An antibody Fv against a Clostridium beijerinckii phage protein

The surface covered by the antibody combined short strands with neighboring helices, and mixed aromatic and aliphatic side chains with several acidic ones. It belonged to a phage protein from Clostridium beijerinckii, possibly a single domain of that protein. All structures and binding outcomes described here were computed, and none was measured.

Target sequence: MGTKMTIFFRKSTGDLADIIQGEQTMDMYGELKTDYELIYSFVVVDFDEYVMKNSRLFCIVDGKVKLKDVDELKKYM

Starting Fv: VH: QVQLVQSGAEVKKPGASVKVSCKASGYTFTNYSIGWFRQAPGQGLEWIGDIKPSIGFTNYNEIFKGKATMTADTSTNTAYMELSSLRSEDTAVYYCSRLQPPGLPQYWGQGTLVTVSS VL: DIQMTQRPDSLSASVGDRVTMSCKSSQSLTDDDDDDIYLTWYQQKPGQPPKLLIYWVSNRASGVPDRFSGSGSGTDFTFTISSLQPEDIATYYCQNYYNDVYTFGQGTKVEIK

In silico complex, binder last:
Amino acid sequence: MGTKMTIFFRKSTGDLADIIQGEQTMDMYGELKTDYELIYSFVVVDFDEYVMKNSRLFCIVDGKVKLKDVDELKKYM
Amino acid sequence: QVQLVQSGAEVKKPGASVKVSCKASGYTFTNYSIGWFRQAPGQGLEWIGDIKPSIGFTNYNEIFKGKATMTADTSTNTAYMELSSLRSEDTAVYYCSRLQPPGLPQYWGQGTLVTVSS
Amino acid sequence: DIQMTQRPDSLSASVGDRVTMSCKSSQSLTDDDDDDIYLTWYQQKPGQPPKLLIYWVSNRASGVPDRFSGSGSGTDFTFTISSLQPEDIATYYCQNYYNDVYTFGQGTKVEIK
Repeated sequence: MGTKMTIFFRKSTGDLADIIQGEQTMDMYGELKTDYELIYSFVVVDFDEYVMKNSRLFCIVDGKVKLKDVDELKKYM
Repeated sequence: QVQLVQSGAEVKKPGASVKVSCKASGYTFTNYSIGWFRQAPGQGLEWIGDIKPSIGFTNYNEIFKGKATMTADTSTNTAYMELSSLRSEDTAVYYCSRLQPPGLPQYWGQGTLVTVSS
Repeated sequence: DIQMTQRPDSLSASVGDRVTMSCKSSQSLTDDDDDDIYLTWYQQKPGQPPKLLIYWVSNRASGVPDRFSGSGSGTDFTFTISSLQPEDIATYYCQNYYNDVYTFGQGTKVEIK
């Protein structure tokens, strides 16, 4: 398997949209790319199966993967 | 050019199992989740679950947990959905779809009619 | 889970007519901080899979004619065909995605008089 994964995230909030194993770009959105680029971006990071399976617990801040705070999660419930 | 080709129609008796296949082509199979949906005759669509083929990670609709089993074979670019303990209410057209995150079933297979009758 | 209710169940209209149908969610789809509304409209003809028309409430998918449009917020969403064509005979479905769950409306069947 590759040693990288690609995290697609909403630029305004850091919320994760998807995580794909390997190195990818916005090109994988194909015909939807133009619309998605207005809202989403991506980062390539080291592969982490826990993050991939538990993406709801994480966000992107300044291009880095960060664990969401428990209080932050409760705040948005 | 994205194609999802599903296995053919099936006729089953109550209590049997069925395994529907979905062969993907025209894209990198491991880059996208595959969702499974069904549509009973004359009814709307119902989500069964989805699978991330690269790691086999699955997300099931609660009402299908214990009834549906999704798998993927990356060597053949094929996703599978198995329903167990079939009842007449499981008669439906079953669809696979390549999902565009977040939450967008974009490309669909042709559908597989599963008929459950005594 | 969020329920999606479409109205009407069916309608009949003439070629050239403006056709409107609604999709209502059982609870608001809008977050307080963002308008992340993953509401989609599909066209389905007999014997065929659904075809994507509109995503994110109002974005037309590639190759979809501009006579198809969507709008709405909160709990109330609308799909419009500005000038009905013979090839638009189909059932139209709304679909929502919220907290990893997909839910569909029961459909609106469109027929030509």

HC and LC mark the antibody's heavy and light chains, and numbering runs sequentially along each chain shown. At the start, CDR-H3 lay between target D18 and a helix bearing target L32 and Y36. CDR-H2 reached target M52 and K53, the acidic CDR-L1 approached target R10, and the CDR-L2 region rested on the helix. This design was the first baseline, the best so far against which a variant was judged.

The first substitution, HC P102→G, replaced a CDR-H3 proline that packed against target A17, Y36 and Y40. It was predicted to strengthen binding greatly and became the baseline. The glycine backbone hydrogen-bonded to target D18, HC P101 gained packing on target F8 and M28, and HC Q100 bonded to the backbone of target Y29, although CDR-H1 and CDR-H2 gave up some packing. Removing the rigid ring probably let the loop settle differently, and glycine offers a backbone NH that proline lacks.

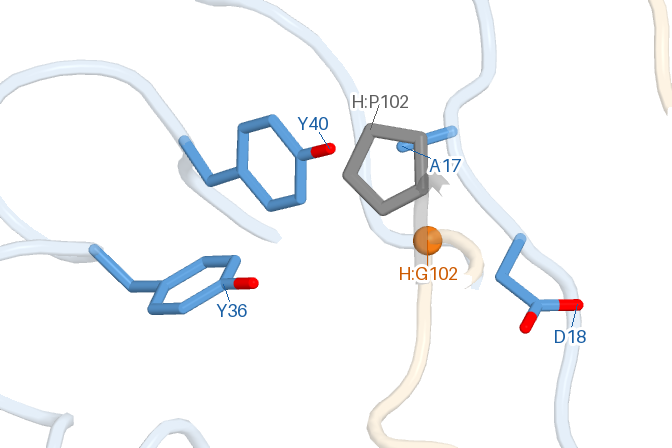
HC P102→G near target A17, D18, Y36 and Y40, with the old side chain gray, the new one orange and target residues blue. Throughout, dashed lines are the polar contacts of just the one model drawn; the text goes by what most predictions agree on, which may be fewer bonds.

HC S54→G removed a CDR-H2 side chain that rested against target Q21. Predicted binding was essentially unchanged, and the baseline was kept. Glycine only grazed target M1 and Q21, suggesting that the serine's contact was worth little.

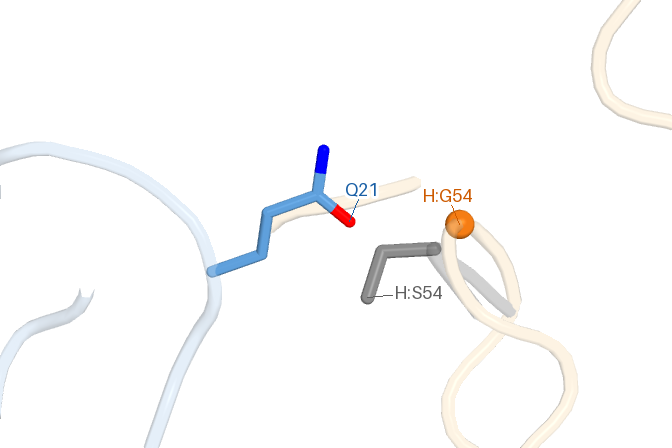
HC S54→G beside target Q21.

In CDR-L1, LC D35→E lengthened an aspartate that sat near the like-charged target D15. The substitution was computed to be neutral and was set aside. Glutamate reached a salt bridge with target R10 but remained near target D15, so the new attraction may have been too small to matter amid the repulsion.

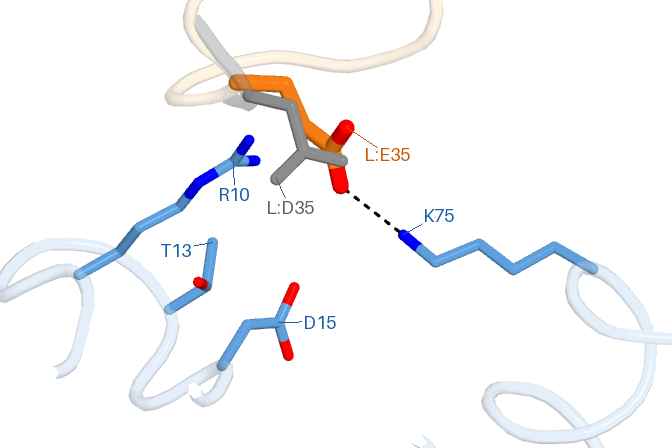
LC D35→E with target R10, T13, D15 and K75.

LC W56→K exchanged a CDR-L2 tryptophan that lay across target D35, Y36 and I39. This was predicted to weaken binding, and tryptophan stayed. Lysine still touched target Y36 and I39 and hydrogen-bonded to the backbone of target D35, but a thin, flexible chain probably covered the helix less well than a broad ring.

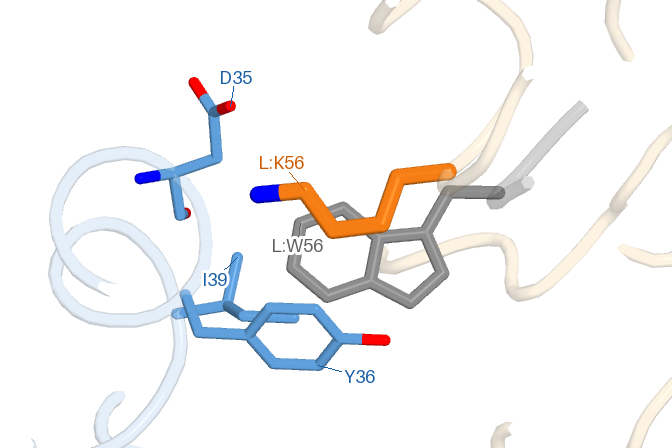
LC W56→K against target D35, Y36 and I39.

HC Q100→V altered a CDR-H3 glutamine that packed on target Y29 and hydrogen-bonded to its backbone. The change was computed to be favorable and joined HC P102→G in the baseline. Valine kept the packing without the hydrogen bond, while target E31 switched its bonding partner from HC Q106 to LC S62. A compact nonpolar group plausibly suited the aromatic neighbor better, with less flexibility to lose and no amide to strip of water.

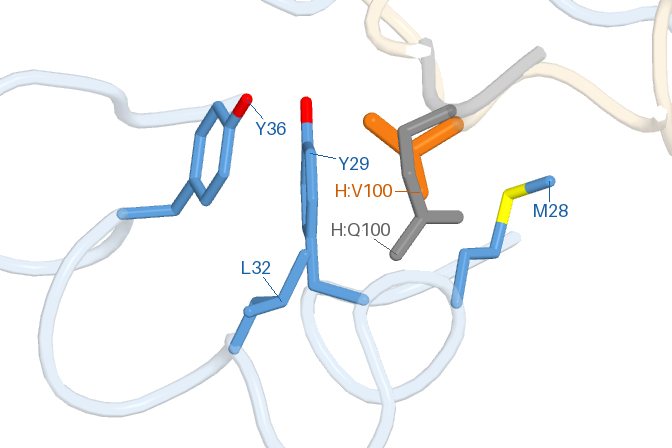
HC Q100→V among target M28, Y29, L32 and Y36.

HC F57→Y added a hydroxyl to a CDR-H2 ring that leaned on target K53. Predicted binding hardly moved, so phenylalanine was retained. Tyrosine packed on the same lysine, and its hydroxyl apparently added nothing useful. Elsewhere, the hydrogen bond between LC S62 and target E31 disappeared without evident cost.

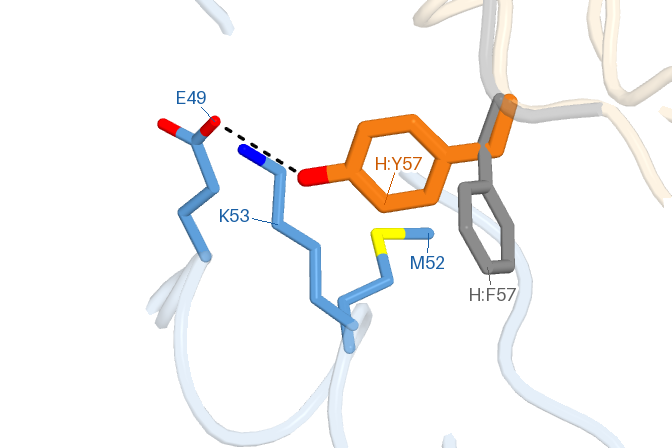
HC F57→Y near target E49, M52 and K53.

LC D35→E was then tried on the current baseline, in which the aspartate had no stable contact with the target. It was again computed to be neutral and was not adopted. Glutamate found no partner either, and the bond from LC S62 to target E31 lapsed. The salt bridge seen earlier was evidently not a dependable feature.

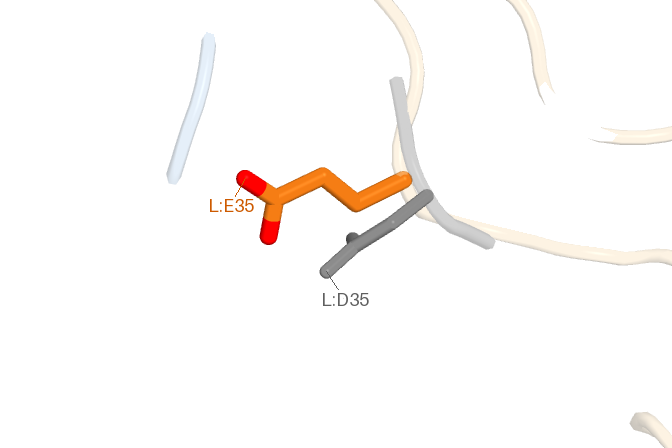
LC D35→E, with no target residue near enough to be drawn.

The neighboring substitution, LC D36→V, removed an aspartate that formed a salt bridge with target R10. The prediction showed no real change in binding, and the baseline stood. Valine packed on target I39 instead, and HC S54 gained a hydrogen bond to target Q21. Nonpolar contact may have compensated for the lost charge pair.

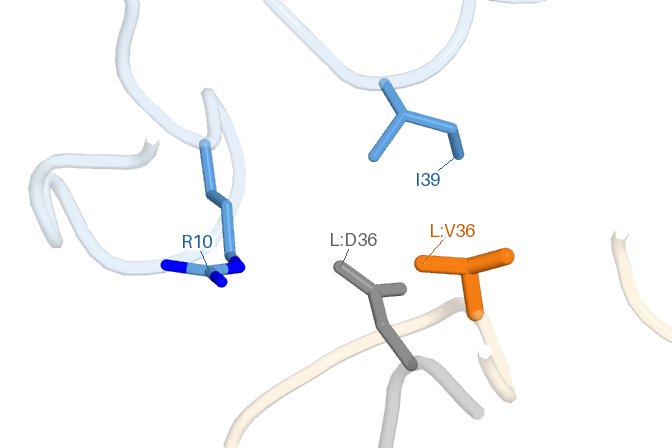
LC D36→V with target R10 and I39.

HC S54→F put a large ring in place of the serine resting on target Q21. This variant was computed to be about level with the baseline and was dropped. Phenylalanine packed on target M1, Q21 and F47, but HC I55 lost its own contact with target F47. The ring seemed to take over surface from its neighbor, and neither shrinking nor enlarging this position had mattered.

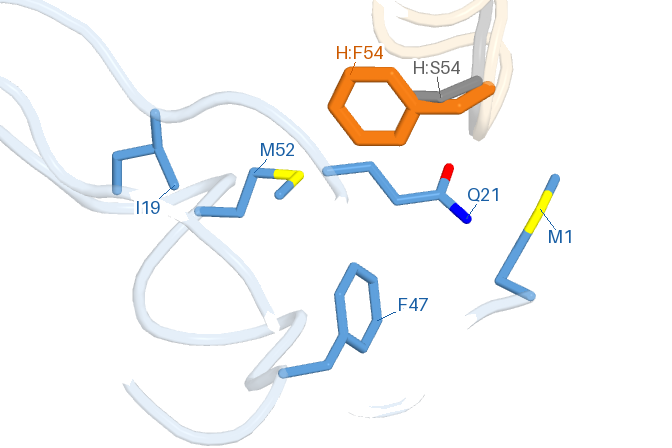
HC S54→F among target M1, I19, Q21, F47 and M52.

In CDR-H1, HC N31→D introduced a charge where asparagine hydrogen-bonded to target Q24. Predicted binding stayed much the same, and asparagine was kept. Aspartate preserved the bond, as might be expected of a similarly shaped acceptor facing a neutral amide, and HC S54 bonded to target Q21.

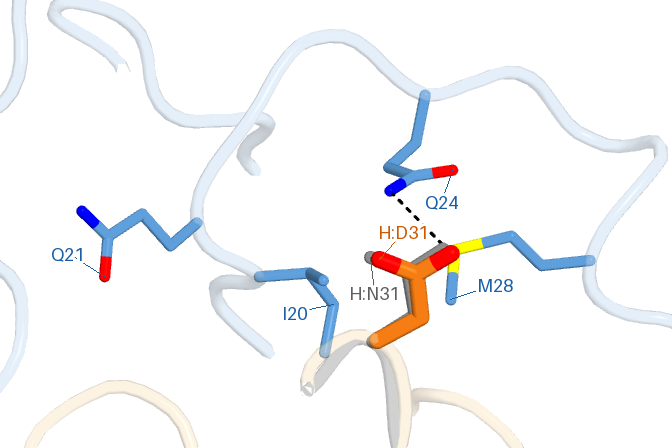
HC N31→D near target I20, Q21, Q24 and M28.

HC I55→V shortened a CDR-H2 side chain that packed on target F47, M52 and K53. The effect was computed to be negligible, leaving the baseline in place. Valine kept target F47 and M52 but no longer reached K53. Among other small shifts, HC F57 gained packing on target E49 and M52, which perhaps made up the difference.

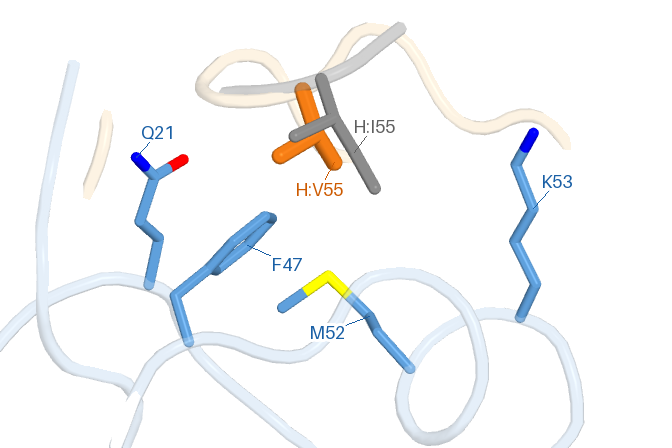
HC I55→V with target Q21, F47, M52 and K53.

LC S62→D replaced a CDR-L2 serine that touched and hydrogen-bonded to target E31. It was predicted to weaken binding sharply and was rejected. Aspartate made no lasting contact with the target. Other variants had lost this hydrogen bond without penalty, so the likelier cause was repulsion between the new carboxylate and target E31.

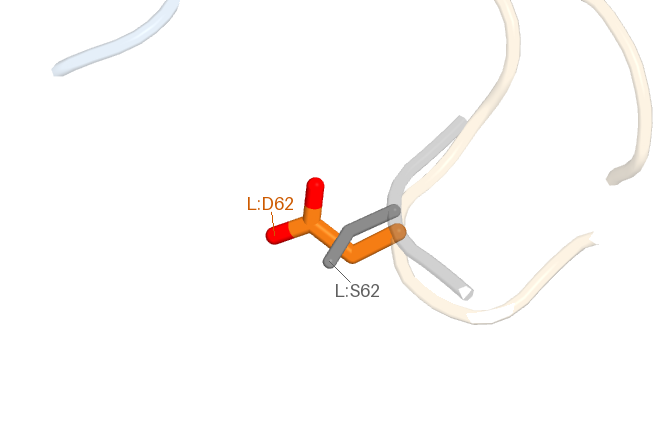
LC S62→D, with the old binder overlaid on the new pose and no target residue near enough to be drawn.

LC D34→E extended a CDR-L1 aspartate that paired with target R10 while lying close to target D15. The computed effect was neutral, and aspartate remained. The salt bridge and the like-charge approach both disappeared, and the residue's backbone hydrogen-bonded to target R10. Losing an attraction together with a repulsion may have left the balance intact.

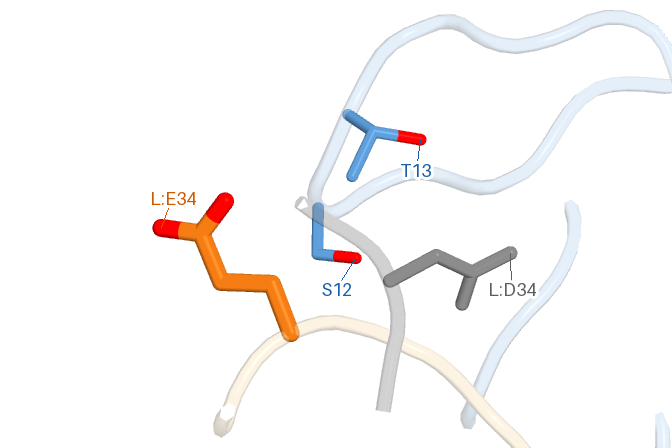
LC D34→E near target S12 and T13, with the old binder overlaid on the new pose.

At the base of CDR-H3, HC R98→Y replaced an arginine that only brushed target M28. The substitution was computed to be unfavorable and was discarded. Tyrosine had no steady target contact. HC F57 gained some packing, but HC K52 lost its hydrogen bond to the backbone of target I19, HC S54 left target Q21, and HC P101 no longer packed on target D18. These distant effects suggested that the arginine helped position the loops.

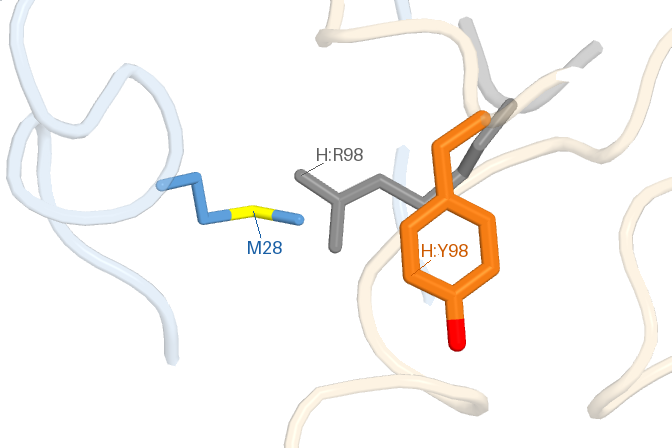
HC R98→Y beside target M28.

HC R98→L put an aliphatic side chain in place of the same arginine at the edge of target M28. Binding was predicted to weaken greatly, and arginine again stayed. Leucine also lacked a steady contact. Although LC W56 gained packing on target Y40, HC P101 lost its backbone hydrogen bond to target Y29, and HC S54 and I55 left target Q21 and F47. Both replacements fitted a supporting role for arginine, or a benefit from its charge near an acidic surface, though the contacts did not settle which.

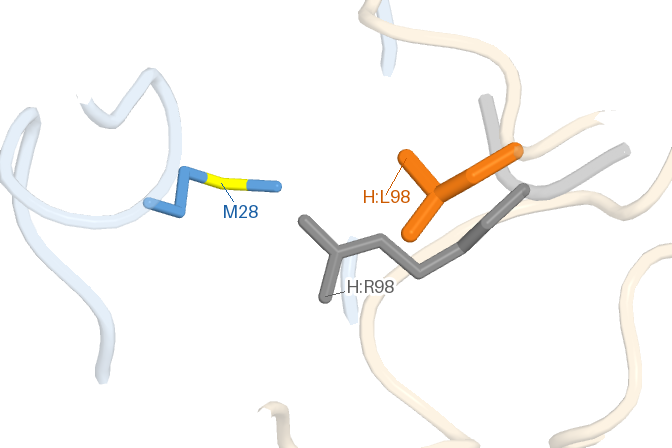
HC R98→L beside target M28.

LC Y55→A truncated a framework tyrosine that packed on target L32 and D35 and hydrogen-bonded to the latter. This was computed to be strongly unfavorable, so tyrosine was retained. Alanine scarcely reached target L32, and LC S62 lost its bond to target E31. The tyrosine probably anchored the light chain on the helix, although the contributions of its ring and hydroxyl could not be separated.

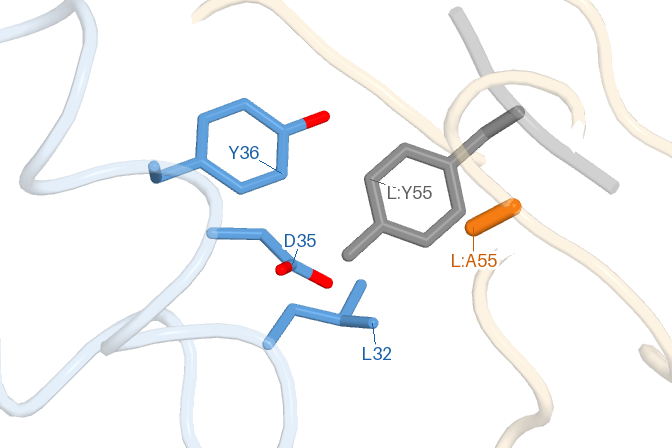
LC Y55→A against target L32, D35 and Y36.

HC G102→E added an acidic side chain where the glycine backbone hydrogen-bonded to target D18. The variant was predicted to weaken binding severely and was not kept. Glutamate packed on target A17, and the bond to D18 was gone. HC V100 gained packing on target L32 and Y36, while HC P101 left target F8, I20 and M28 and returned to its original backbone bond with target Y36. Like proline, glutamate apparently denied the loop the seating that glycine allowed, and its charge near target D18 may have added to the cost.

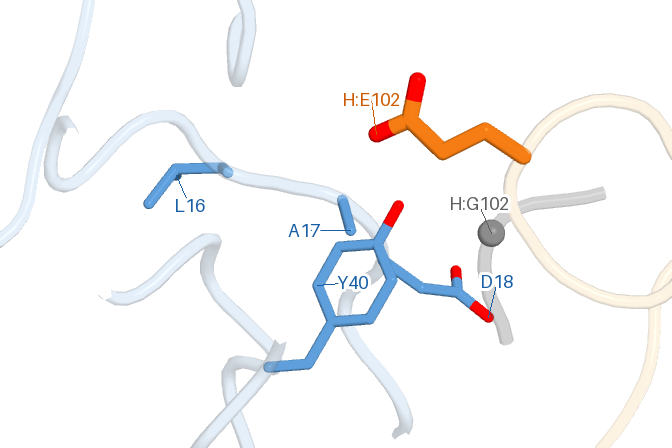
HC G102→E among target L16, A17, D18 and Y40.

HC I55→P placed a constrained ring where isoleucine packed on target F47, M52 and K53. Predicted binding was about the same, and the baseline was unchanged. Like valine, proline kept target F47 and M52. HC K52 and F57 gained packing on target M52 and E49, respectively, and HC S54 traded packing for a hydrogen bond with target Q21. A modest nonpolar group seemed sufficient here.

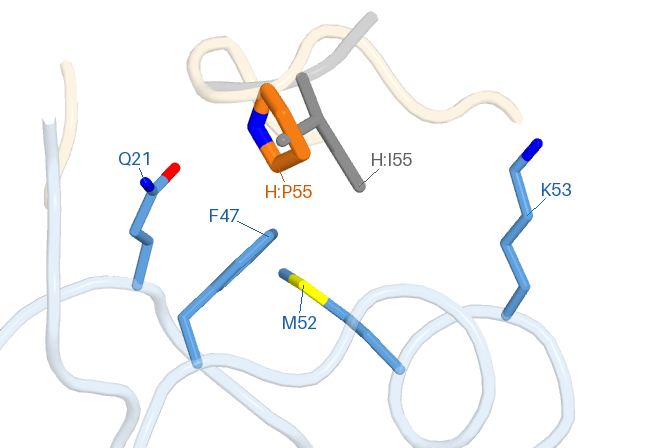
HC I55→P with target Q21, F47, M52 and K53.

The best design overall was HC P102→G + HC Q100→V. It was predicted to bind far more strongly than the starting Fv, and its interface was modelled with confidence.

Final Fv: VH: QVQLVQSGAEVKKPGASVKVSCKASGYTFTNYSIGWFRQAPGQGLEWIGDIKPSIGFTNYNEIFKGKATMTADTSTNTAYMELSSLRSEDTAVYYCSRLVPGGLPQYWGQGTLVTVSS VL: DIQMTQRPDSLSASVGDRVTMSCKSSQSLTDDDDDDIYLTWYQQKPGQPPKLLIYWVSNRASGVPDRFSGSGSGTDFTFTISSLQPEDIATYYCQNYYNDVYTFGQGTKVEIK

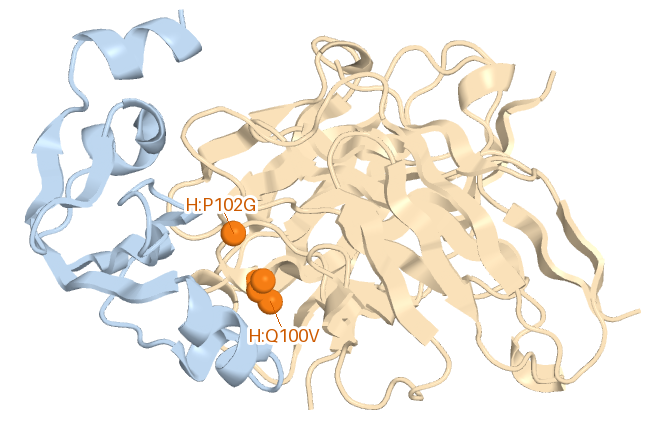
The final complex, with the target pale blue, the binder pale orange and side chains that differ from the start as orange spheres.

For this target, the predictions favored a closely seated CDR-H3, with a compact nonpolar HC V100 against target Y29, HC P101 packed among target F8, I20 and M28, and HC G102 offering its backbone to target D18. They also favored keeping HC R98 despite its minimal contact, and the aromatic LC Y55 and W56 on the helix from target L32 to I39. HC K52 paired with target D18 and HC Y32 lay on target M28, but neither was varied.

The periphery was more permissive. HC N31, S54, I55 and F57 and the LC aspartates at 34 to 36 tolerated the single substitutions tried, with no predicted gain. The changes to avoid were proline or glutamate at HC 102, tyrosine or leucine at HC 98, loss of either aromatic ring at LC 55 and 56, and an acid at LC 62 facing target E31.